Scientist: The target, a response regulator from a Rhodocyclaceae bacterium, ends in a cysteine that lies right in the binding site. The binder is an antibody Fv.

Target sequence: METLPSSAADRRSTGVRSVLLVDNASVLPGLTRLISGEAPRLRLAGATECTVQALGIAAAQCPDVIVADVFRPGRDGLAALAQLLQAGRPVVVLTCSDDATTRALALGAGAHSLVSKLSPACELLAAIDAAGC

Starting design: VH: DVQLQESGPSLVKPSQTLSLTCSVTGDSIINKIWSWIRKFPGNRLEYMGFVLTGENKTYNPSLKSRISITRDTSKNQYYLDLNSVTTEDTATYYCANGALQYWGQGTLVTVSA VL: DIVLTQSPATLSVTPGNSVSLSCRASQSVGRSLHWYQQKSHESPRLLIKYASTLESGIPSRFSGSGSGTDFTLSINSVETEDFGMYFCQQRRRNPPTFGGGTKLEIK

Modelled complex:
Amino acid sequence: METLPSSAADRRSTGVRSVLLVDNASVLPGLTRLISGEAPRLRLAGATECTVQALGIAAAQCPDVIVADVFRPGRDGLAALAQLLQAGRPVVVLTCSDDATTRALALGAGAHSLVSKLSPACELLAAIDAAGC
Amino acid sequence: DVQLQESGPSLVKPSQTLSLTCSVTGDSIINKIWSWIRKFPGNRLEYMGFVLTGENKTYNPSLKSRISITRDTSKNQYYLDLNSVTTEDTATYYCANGALQYWGQGTLVTVSA
Amino acid sequence: DIVLTQSPATLSVTPGNSVSLSCRASQSVGRSLHWYQQKSHESPRLLIKYASTLESGIPSRFSGSGSGTDFTLSINSVETEDFGMYFCQQRRRNPPTFGGGTKLEIK
Repeated sequence: METLPSSAADRRSTGVRSVLLVDNASVLPGLTRLISGEAPRLRLAGATECTVQALGIAAAQCPDVIVADVFRPGRDGLAALAQLLQAGRPVVVLTCSDDATTRALALGAGAHSLVSKLSPACELLAAIDAAGC
Repeated sequence: DVQLQESGPSLVKPSQTLSLTCSVTGDSIINKIWSWIRKFPGNRLEYMGFVLTGENKTYNPSLKSRISITRDTSKNQYYLDLNSVTTEDTATYYCANGALQYWGQGTLVTVSA
Repeated sequence: DIVLTQSPATLSVTPGNSVSLSCRASQSVGRSLHWYQQKSHESPRLLIKYASTLESGIPSRFSGSGSGTDFTLSINSVETEDFGMYFCQQRRRNPPTFGGGTKLEIK
């Protein structure tokens, strides 16, 4: 077993990044496992399906990035995105609806990036790194 | 678009409570983060705290139990109360949204006997 | 609290020249470092978010760089409207904190 590498400065400067997850309760366990599998590089700041609770967590925990599915059925996705953006943290939108119109609307509203839920997990991890760097 | 405007007294006596109102137009304050910031003489800025809901609020530890940030959603306003003020609380007070993109004009409050 | 140290305190420049303003954090803030401009009798105006992202409506002569503890705001070809105070701000940890500011003034 190897000890953690290098000085604390390397971890601080090169990116232990905290992630807040916002999605349906059925999806959150899988996303949580994905983030936990990237420890210690990524760390979970919280996970919730509620946008208002997400804002409270974001304000209290200061996550480096919010990963949110805001375009869930039966919800006003642009309103939810605008609400999350008030936390002053980068938002990576995670969605099944990766059409050109949805992408343009999310980016125009101020999302850092948009990742399809149908894409390989490495695309989400890359987006998290870009938003948090 | 979103506009914020501070209002309240410009002069407060030591030991009294400084009370300010932020009126928000162009958006609802419900389920959004709203902040207070102050700027001292000499250009030092201090983040004071925020409110999200009646129970979800966070204050700068430097202000301890002196600060209270509240809201009235029916008036689309939120408020700052700072208790037991001293001359060191003389500053320009700003309201702002959670991301600190939209700021009020600021209001100078002088604490003087 | 995370202390942000800005240097220089005052920077005198002739319009048309370029300048760089420094902000150093007492501990890493990642890229959660933002830049504000405040002119006399005005409210702070967000210029750069997340170290290097230009806010909408801000002229492209403004740019930001850095991560961790060392950050720079650059203004290429300073214009007369650019004179005023510049503040950095971190939001990596509560409470958010601001630097002491750099005054940009005409030489």

Colleague: That cysteine sits among loops, next to a helical patch of small and hydrophobic side chains. Every structure and binding effect here is inferred by computation, and none is measured. H: and L: mark the heavy and light chains, each numbered sequentially, and residues without a prefix are the target's.

Scientist: H:Ile33, in CDR-H1, rests against Leu55. Does H:I33L strengthen the binder's hold?

Colleague: Yes, predicted binding strengthens. The leucine touches Leu55, Ala59 and Gln86, and its backbone hydrogen-bonds to Gln86. Branching farther from the backbone probably lets it cover more of the helical patch. This becomes the working design.

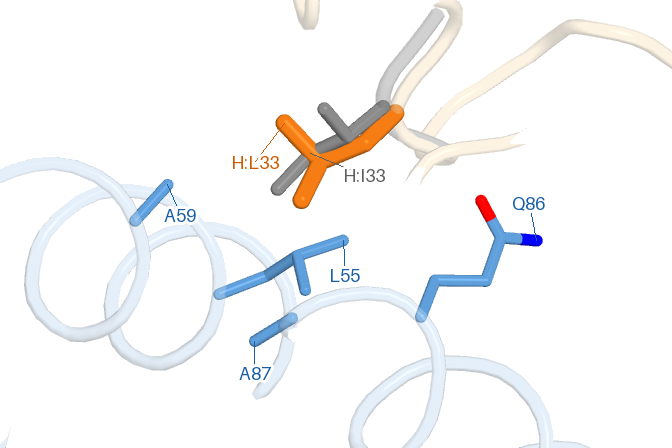
H:I33L beside Leu55, Ala59, Gln86 and Ala87, with the old side chain gray, the new one orange and the target's residues blue. Each close-up shows one of several predicted models, with close polar atoms joined by dashes; the description keeps to bonds found in a majority of the models.

Scientist: Next door, H:Lys32 lies against Gln86. Does H:K32G weaken or strengthen the grip?

Colleague: It weakens the predicted grip greatly, and no reliable bound arrangement emerges. Glycine removes the side chain that meets Gln86 and may also loosen the loop.

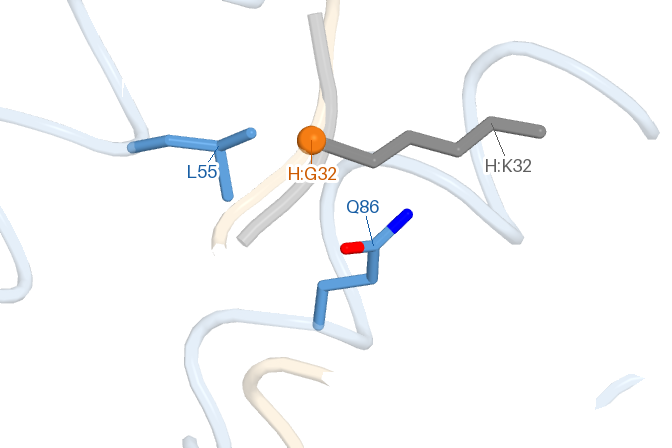
H:K32G with Leu55 and Gln86.

Scientist: Suppose H:L33I restores the isoleucine, and H:T53N changes a CDR-H2 residue with no steady target contact. What happens?

Colleague: Predicted binding decreases. The isoleucine retains Leu55 and Gln86 but misses Ala59, the asparagine only grazes Val52, and L:Tyr50 stops pressing on Gly88. Poorer packing at H:33 is a plausible cause, though this pair alone cannot establish it.

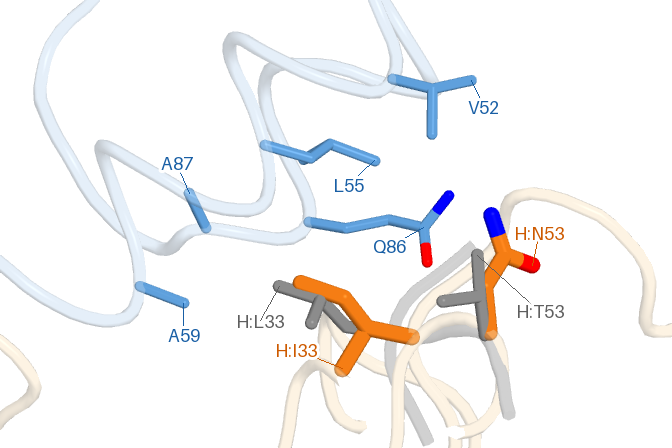
H:L33I and H:T53N with Val52, Leu55, Ala59, Gln86 and Ala87.

Scientist: H:Leu52, in CDR-H2, covers Val52 and Leu55. True or false: with H:L52V, the binder holds less well than the working design.

Colleague: True, it is predicted to bind far less well, and its placement becomes uncertain. Valine is still hydrophobic but one carbon shorter, and likely cannot reach across both residues.

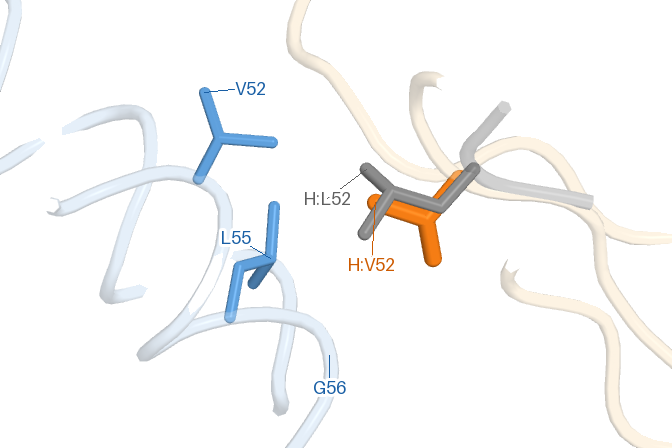
H:L52V laid onto the earlier design's pose, near Val52, Leu55 and Gly56.

Scientist: L:Pro96, in CDR-L3, has no lasting contact with the target. Does L:P96L strengthen binding?

Colleague: Yes, according to the prediction. The leucine makes no lasting contact either, but L:Arg91 gains a hydrogen bond to the backbone of Ala87. The effect is presumably indirect, through how the loop settles. The mutation joins the working design.

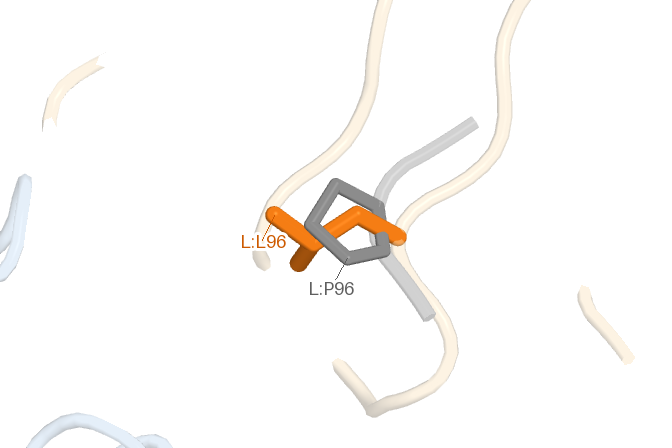
L:P96L, with no target residue close enough to be drawn.

Scientist: In the same loop, L:Asn94 hydrogen-bonds to the backbone of Ala59 and Ala60. Which way does L:N94A move the grip?

Colleague: It weakens the modelled grip. Alanine merely brushes Ala60 and Cys62. An asparagine amide can donate hydrogen bonds to backbone carbonyls and a methyl group cannot, which probably explains the loss.

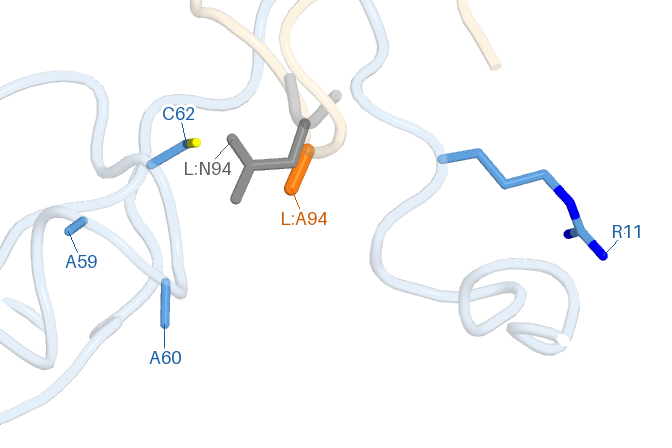
L:N94A with Arg11, Ala59, Ala60 and Cys62.

Scientist: Take L:N94L at that hydrogen-bonding position, together with H:T53L, where the threonine now just grazes Val52. What happens to binding?

Colleague: Predicted binding falls sharply, leaving no dependable model of the complex. Leucine is about the size of asparagine but cannot replace its hydrogen bonds. The added bulk at H:53 could also contribute.

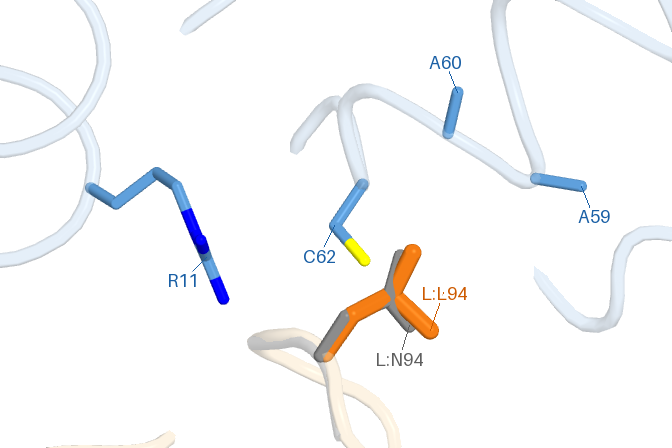
L:N94L laid onto the earlier design's pose, near Arg11, Ala59, Ala60 and Cys62.

Scientist: True or false: H:T53N alone, at that marginal contact with Val52, leaves the binder holding less well.

Colleague: False, it is expected to bind about as well. Asparagine skims Val52 just as threonine does. That points to H:L33I as the likelier cause of the earlier pair's loss. The working design keeps its threonine.

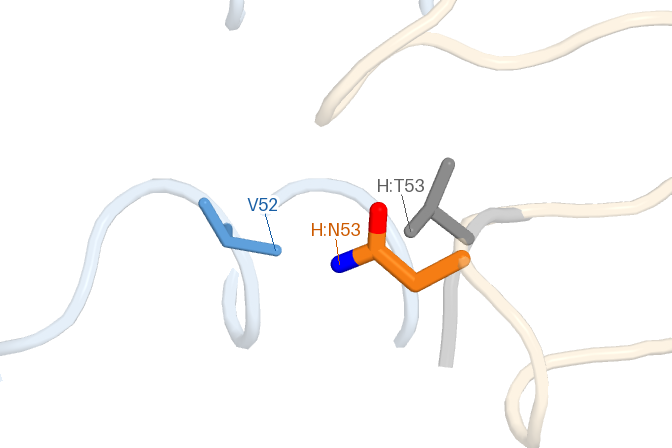
H:T53N beside Val52.

Scientist: Back to H:Lys32 and its contact with Gln86. Does H:K32M strengthen the hold?

Colleague: No, predicted binding stays roughly where it is, so lysine remains. Methionine lies against Gln86 and also Gln83. Considering the glycine result, a long side chain seems to matter here more than a positive charge.

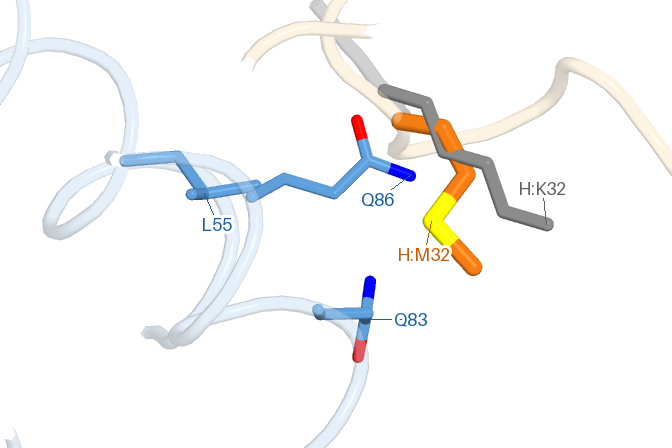
H:K32M with Leu55, Gln83 and Gln86.

Scientist: L:Arg93 scarcely reaches Cys62, while L:Asn94 bonds to the Ala59 and Ala60 backbone. Do L:R93P and L:N94D together tighten or loosen the grip?

Colleague: They loosen it greatly in the prediction, and the binder finds no convincing position. Charged aspartate lacks the amide's hydrogen-bond donor, and proline may distort the loop. Either could be responsible.

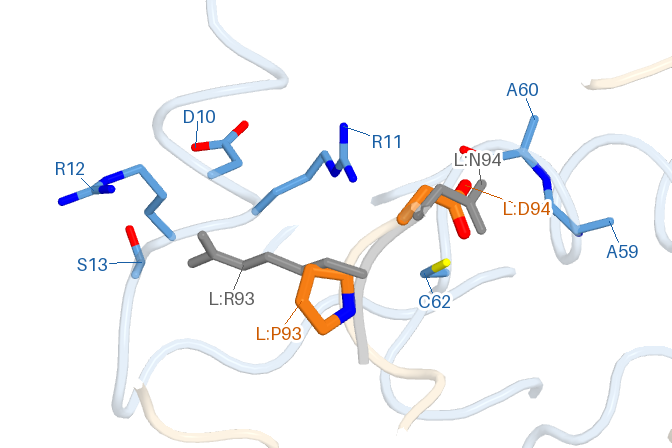
L:R93P and L:N94D laid onto the earlier design's pose, near Asp10 through Ser13, Ala59, Ala60 and Cys62.

Scientist: Neither H:Leu100 in CDR-H3 nor L:Gly30 in CDR-L1 touches the target consistently. What happens with H:L100T and L:G30R?

Colleague: Predicted binding increases. The threonine still has no steady contact, but the arginine forms a salt bridge with Asp64, hydrogen-bonds to the Val16 backbone and lies against Gly15 and the terminal Cys133. It also comes close to the like charge of Arg17. Meanwhile L:Arg31 gains hydrogen bonds to the backbone of Ala130 and Gly132, and H:Leu33 gains contact with Ala87.

Arginine's length and charge suit this polar edge, though the two mutations' shares cannot be separated. Both enter the working design.

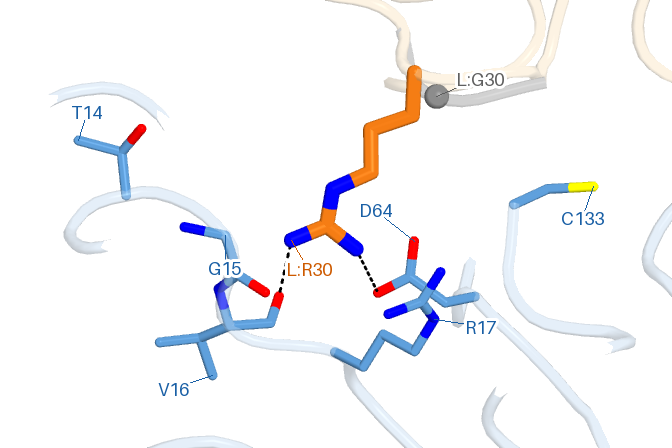
L:G30R with Thr14, Gly15, Val16, Arg17, Asp64 and Cys133.

Scientist: H:Gly98, in CDR-H3, makes only faint contact with Gln86. True or false: H:G98Y makes the binder hold less well.

Colleague: True, and the predicted loss is large. Tyrosine reaches Ala59 and Ala87, but H:Leu33 loses Ala87, and H:Ala99 loses both its packing and its backbone-to-backbone hydrogen bond with Gln86. The ring appears to crowd out more useful contacts.

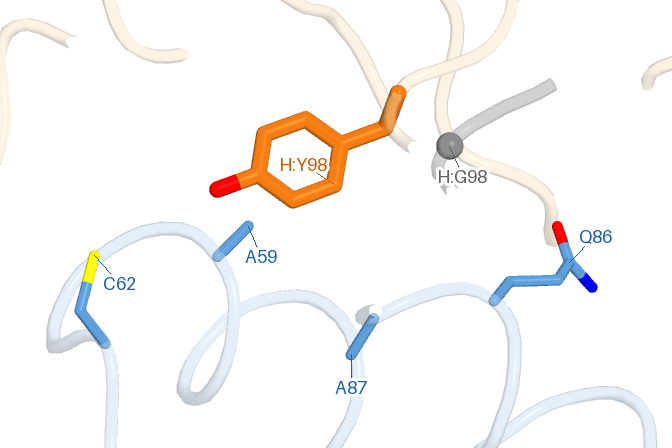
H:G98Y with Ala59, Cys62, Gln86 and Ala87.

Scientist: H:Leu33 now spans Leu55, Ala59 and Ala87, and L:Val29 lightly touches Cys133. Does H:L33P with L:V29M strengthen binding?

Colleague: No, computed binding gets much weaker. Proline touches Leu55 and Gln86 but neither alanine, and methionine has no steady contact. L:Arg31 loses its bonds to Ala130 and Gly132, and L:Ser32 its bond to Arg89. L:Arg30 settles against Arg17, while L:Arg91 bonds to the Gly88 backbone but nears the positive Arg89. Both chains seem to fit less well, so neither mutation can be singled out.

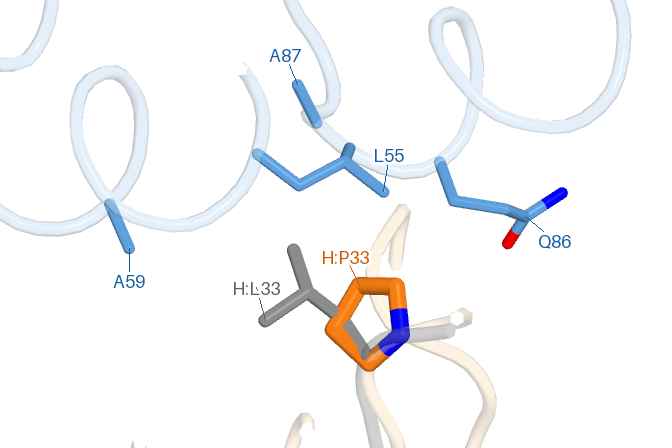
H:L33P with Leu55, Ala59, Gln86 and Ala87.

Scientist: H:Lys32 leans on Gln86, and L:Arg30 has its salt bridge to Asp64 and the surrounding loop contacts. What do H:K32L and L:R30V do to the grip?

Colleague: They weaken the predicted grip. Leucine touches Gln83 and Gln86, much like methionine, whereas valine barely reaches Asp64 and Gly132. L:Arg31 trades its bonds to Ala130 and Gly132 for one to Cys133, H:Leu33 loses Ala87, and L:Arg91 again bonds to Gly88 while nearing Arg89. Losing the arginine is the likelier cause, but it is not isolated.

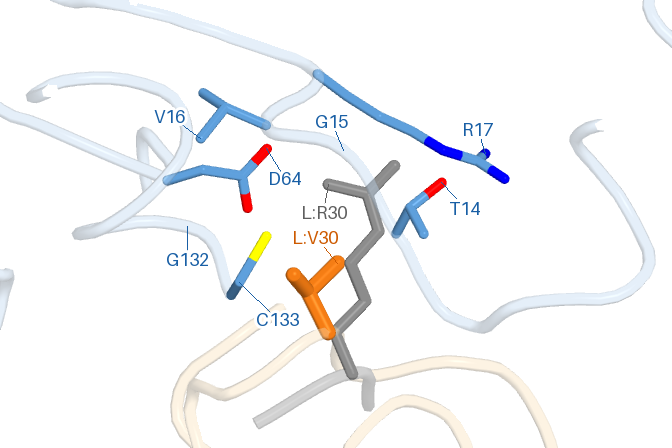
L:R30V with Gly15, Val16, Arg17, Asp64, Gly132 and Cys133.

Scientist: L:Ser32 hydrogen-bonds to Arg89 and the Cys133 backbone. L:Tyr50, in CDR-L2, bonds to the backbone of Gly88 and Arg89 and lies against both, plus Pro90 and Cys133. What happens with L:S32R and L:Y50W?

Colleague: Predicted binding drops steeply. The arginine bonds to the backbone of Asp64, Ala131 and Gly132 but puts a positive charge beside Arg89. Tryptophan still covers Gly88 through Pro90, yet loses tyrosine's hydrogen bonds and its Cys133 contact. L:Arg30 leaves Gly15 for the backbone of Ser13 and Thr14, and L:Arg31 lets go of Ala130 and Gly132. Repulsion, crowding and the missing tyrosine hydroxyl may all contribute.

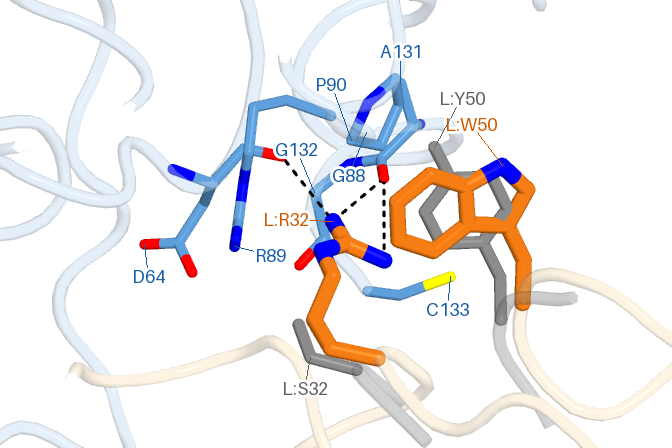
L:S32R and L:Y50W with Asp64, Gly88, Arg89, Pro90, Ala131, Gly132 and Cys133.

Scientist: Which design comes out best overall?

Colleague: The one carrying H:I33L, H:L100T, L:G30R and L:P96L. It is predicted to bind far better than the starting design, and its interface is modelled with confidence.

Final design: VH: DVQLQESGPSLVKPSQTLSLTCSVTGDSIINKLWSWIRKFPGNRLEYMGFVLTGENKTYNPSLKSRISITRDTSKNQYYLDLNSVTTEDTATYYCANGATQYWGQGTLVTVSA VL: DIVLTQSPATLSVTPGNSVSLSCRASQSVRRSLHWYQQKSHESPRLLIKYASTLESGIPSRFSGSGSGTDFTLSINSVETEDFGMYFCQQRRRNPLTFGGGTKLEIK

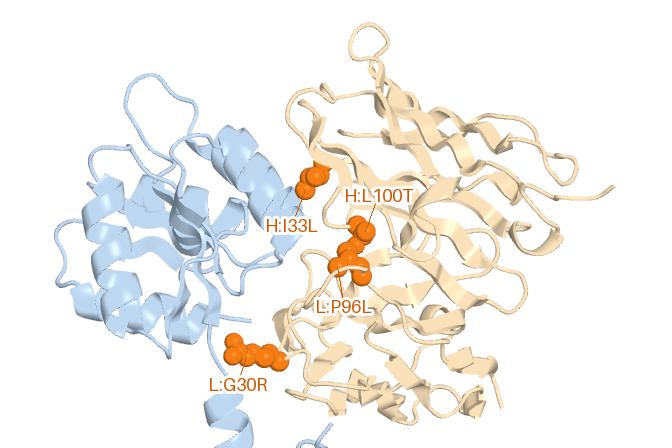
The whole final complex, with the target pale blue, the binder pale orange and the side chains that differ from the start as orange spheres.

Scientist: So what does this target want from a binder?

Colleague: On the helical patch of Val52, Leu55, Ala59 and Ala87, the predictions favor hydrophobic side chains with enough reach: leucines at H:33 and H:52, alongside H:Phe50. Around Gln86 they favor a long side chain at H:32, charged or not, and glycine at H:98, which leaves room for the H:Ala99 backbone bond.

For the light chain, they favor hydrogen-bond donors facing the target's backbone: L:Asn94 at Ala59 and Ala60, L:Tyr50 at Gly88 and Arg89, L:Arg91 at Ala87, and L:Arg31 and the small L:Ser32 at the C-terminus. Arginines at L:30 and L:92 pair with Asp64, and leucine at L:96 seems to help indirectly.

The changes to avoid are shortening H:32 or H:52, adding bulk at H:98 and removing the amide at L:94. With less certainty, because the evidence comes from paired mutations, the predictions also disfavor proline at H:33 and extra bulk or positive charge beside Arg89.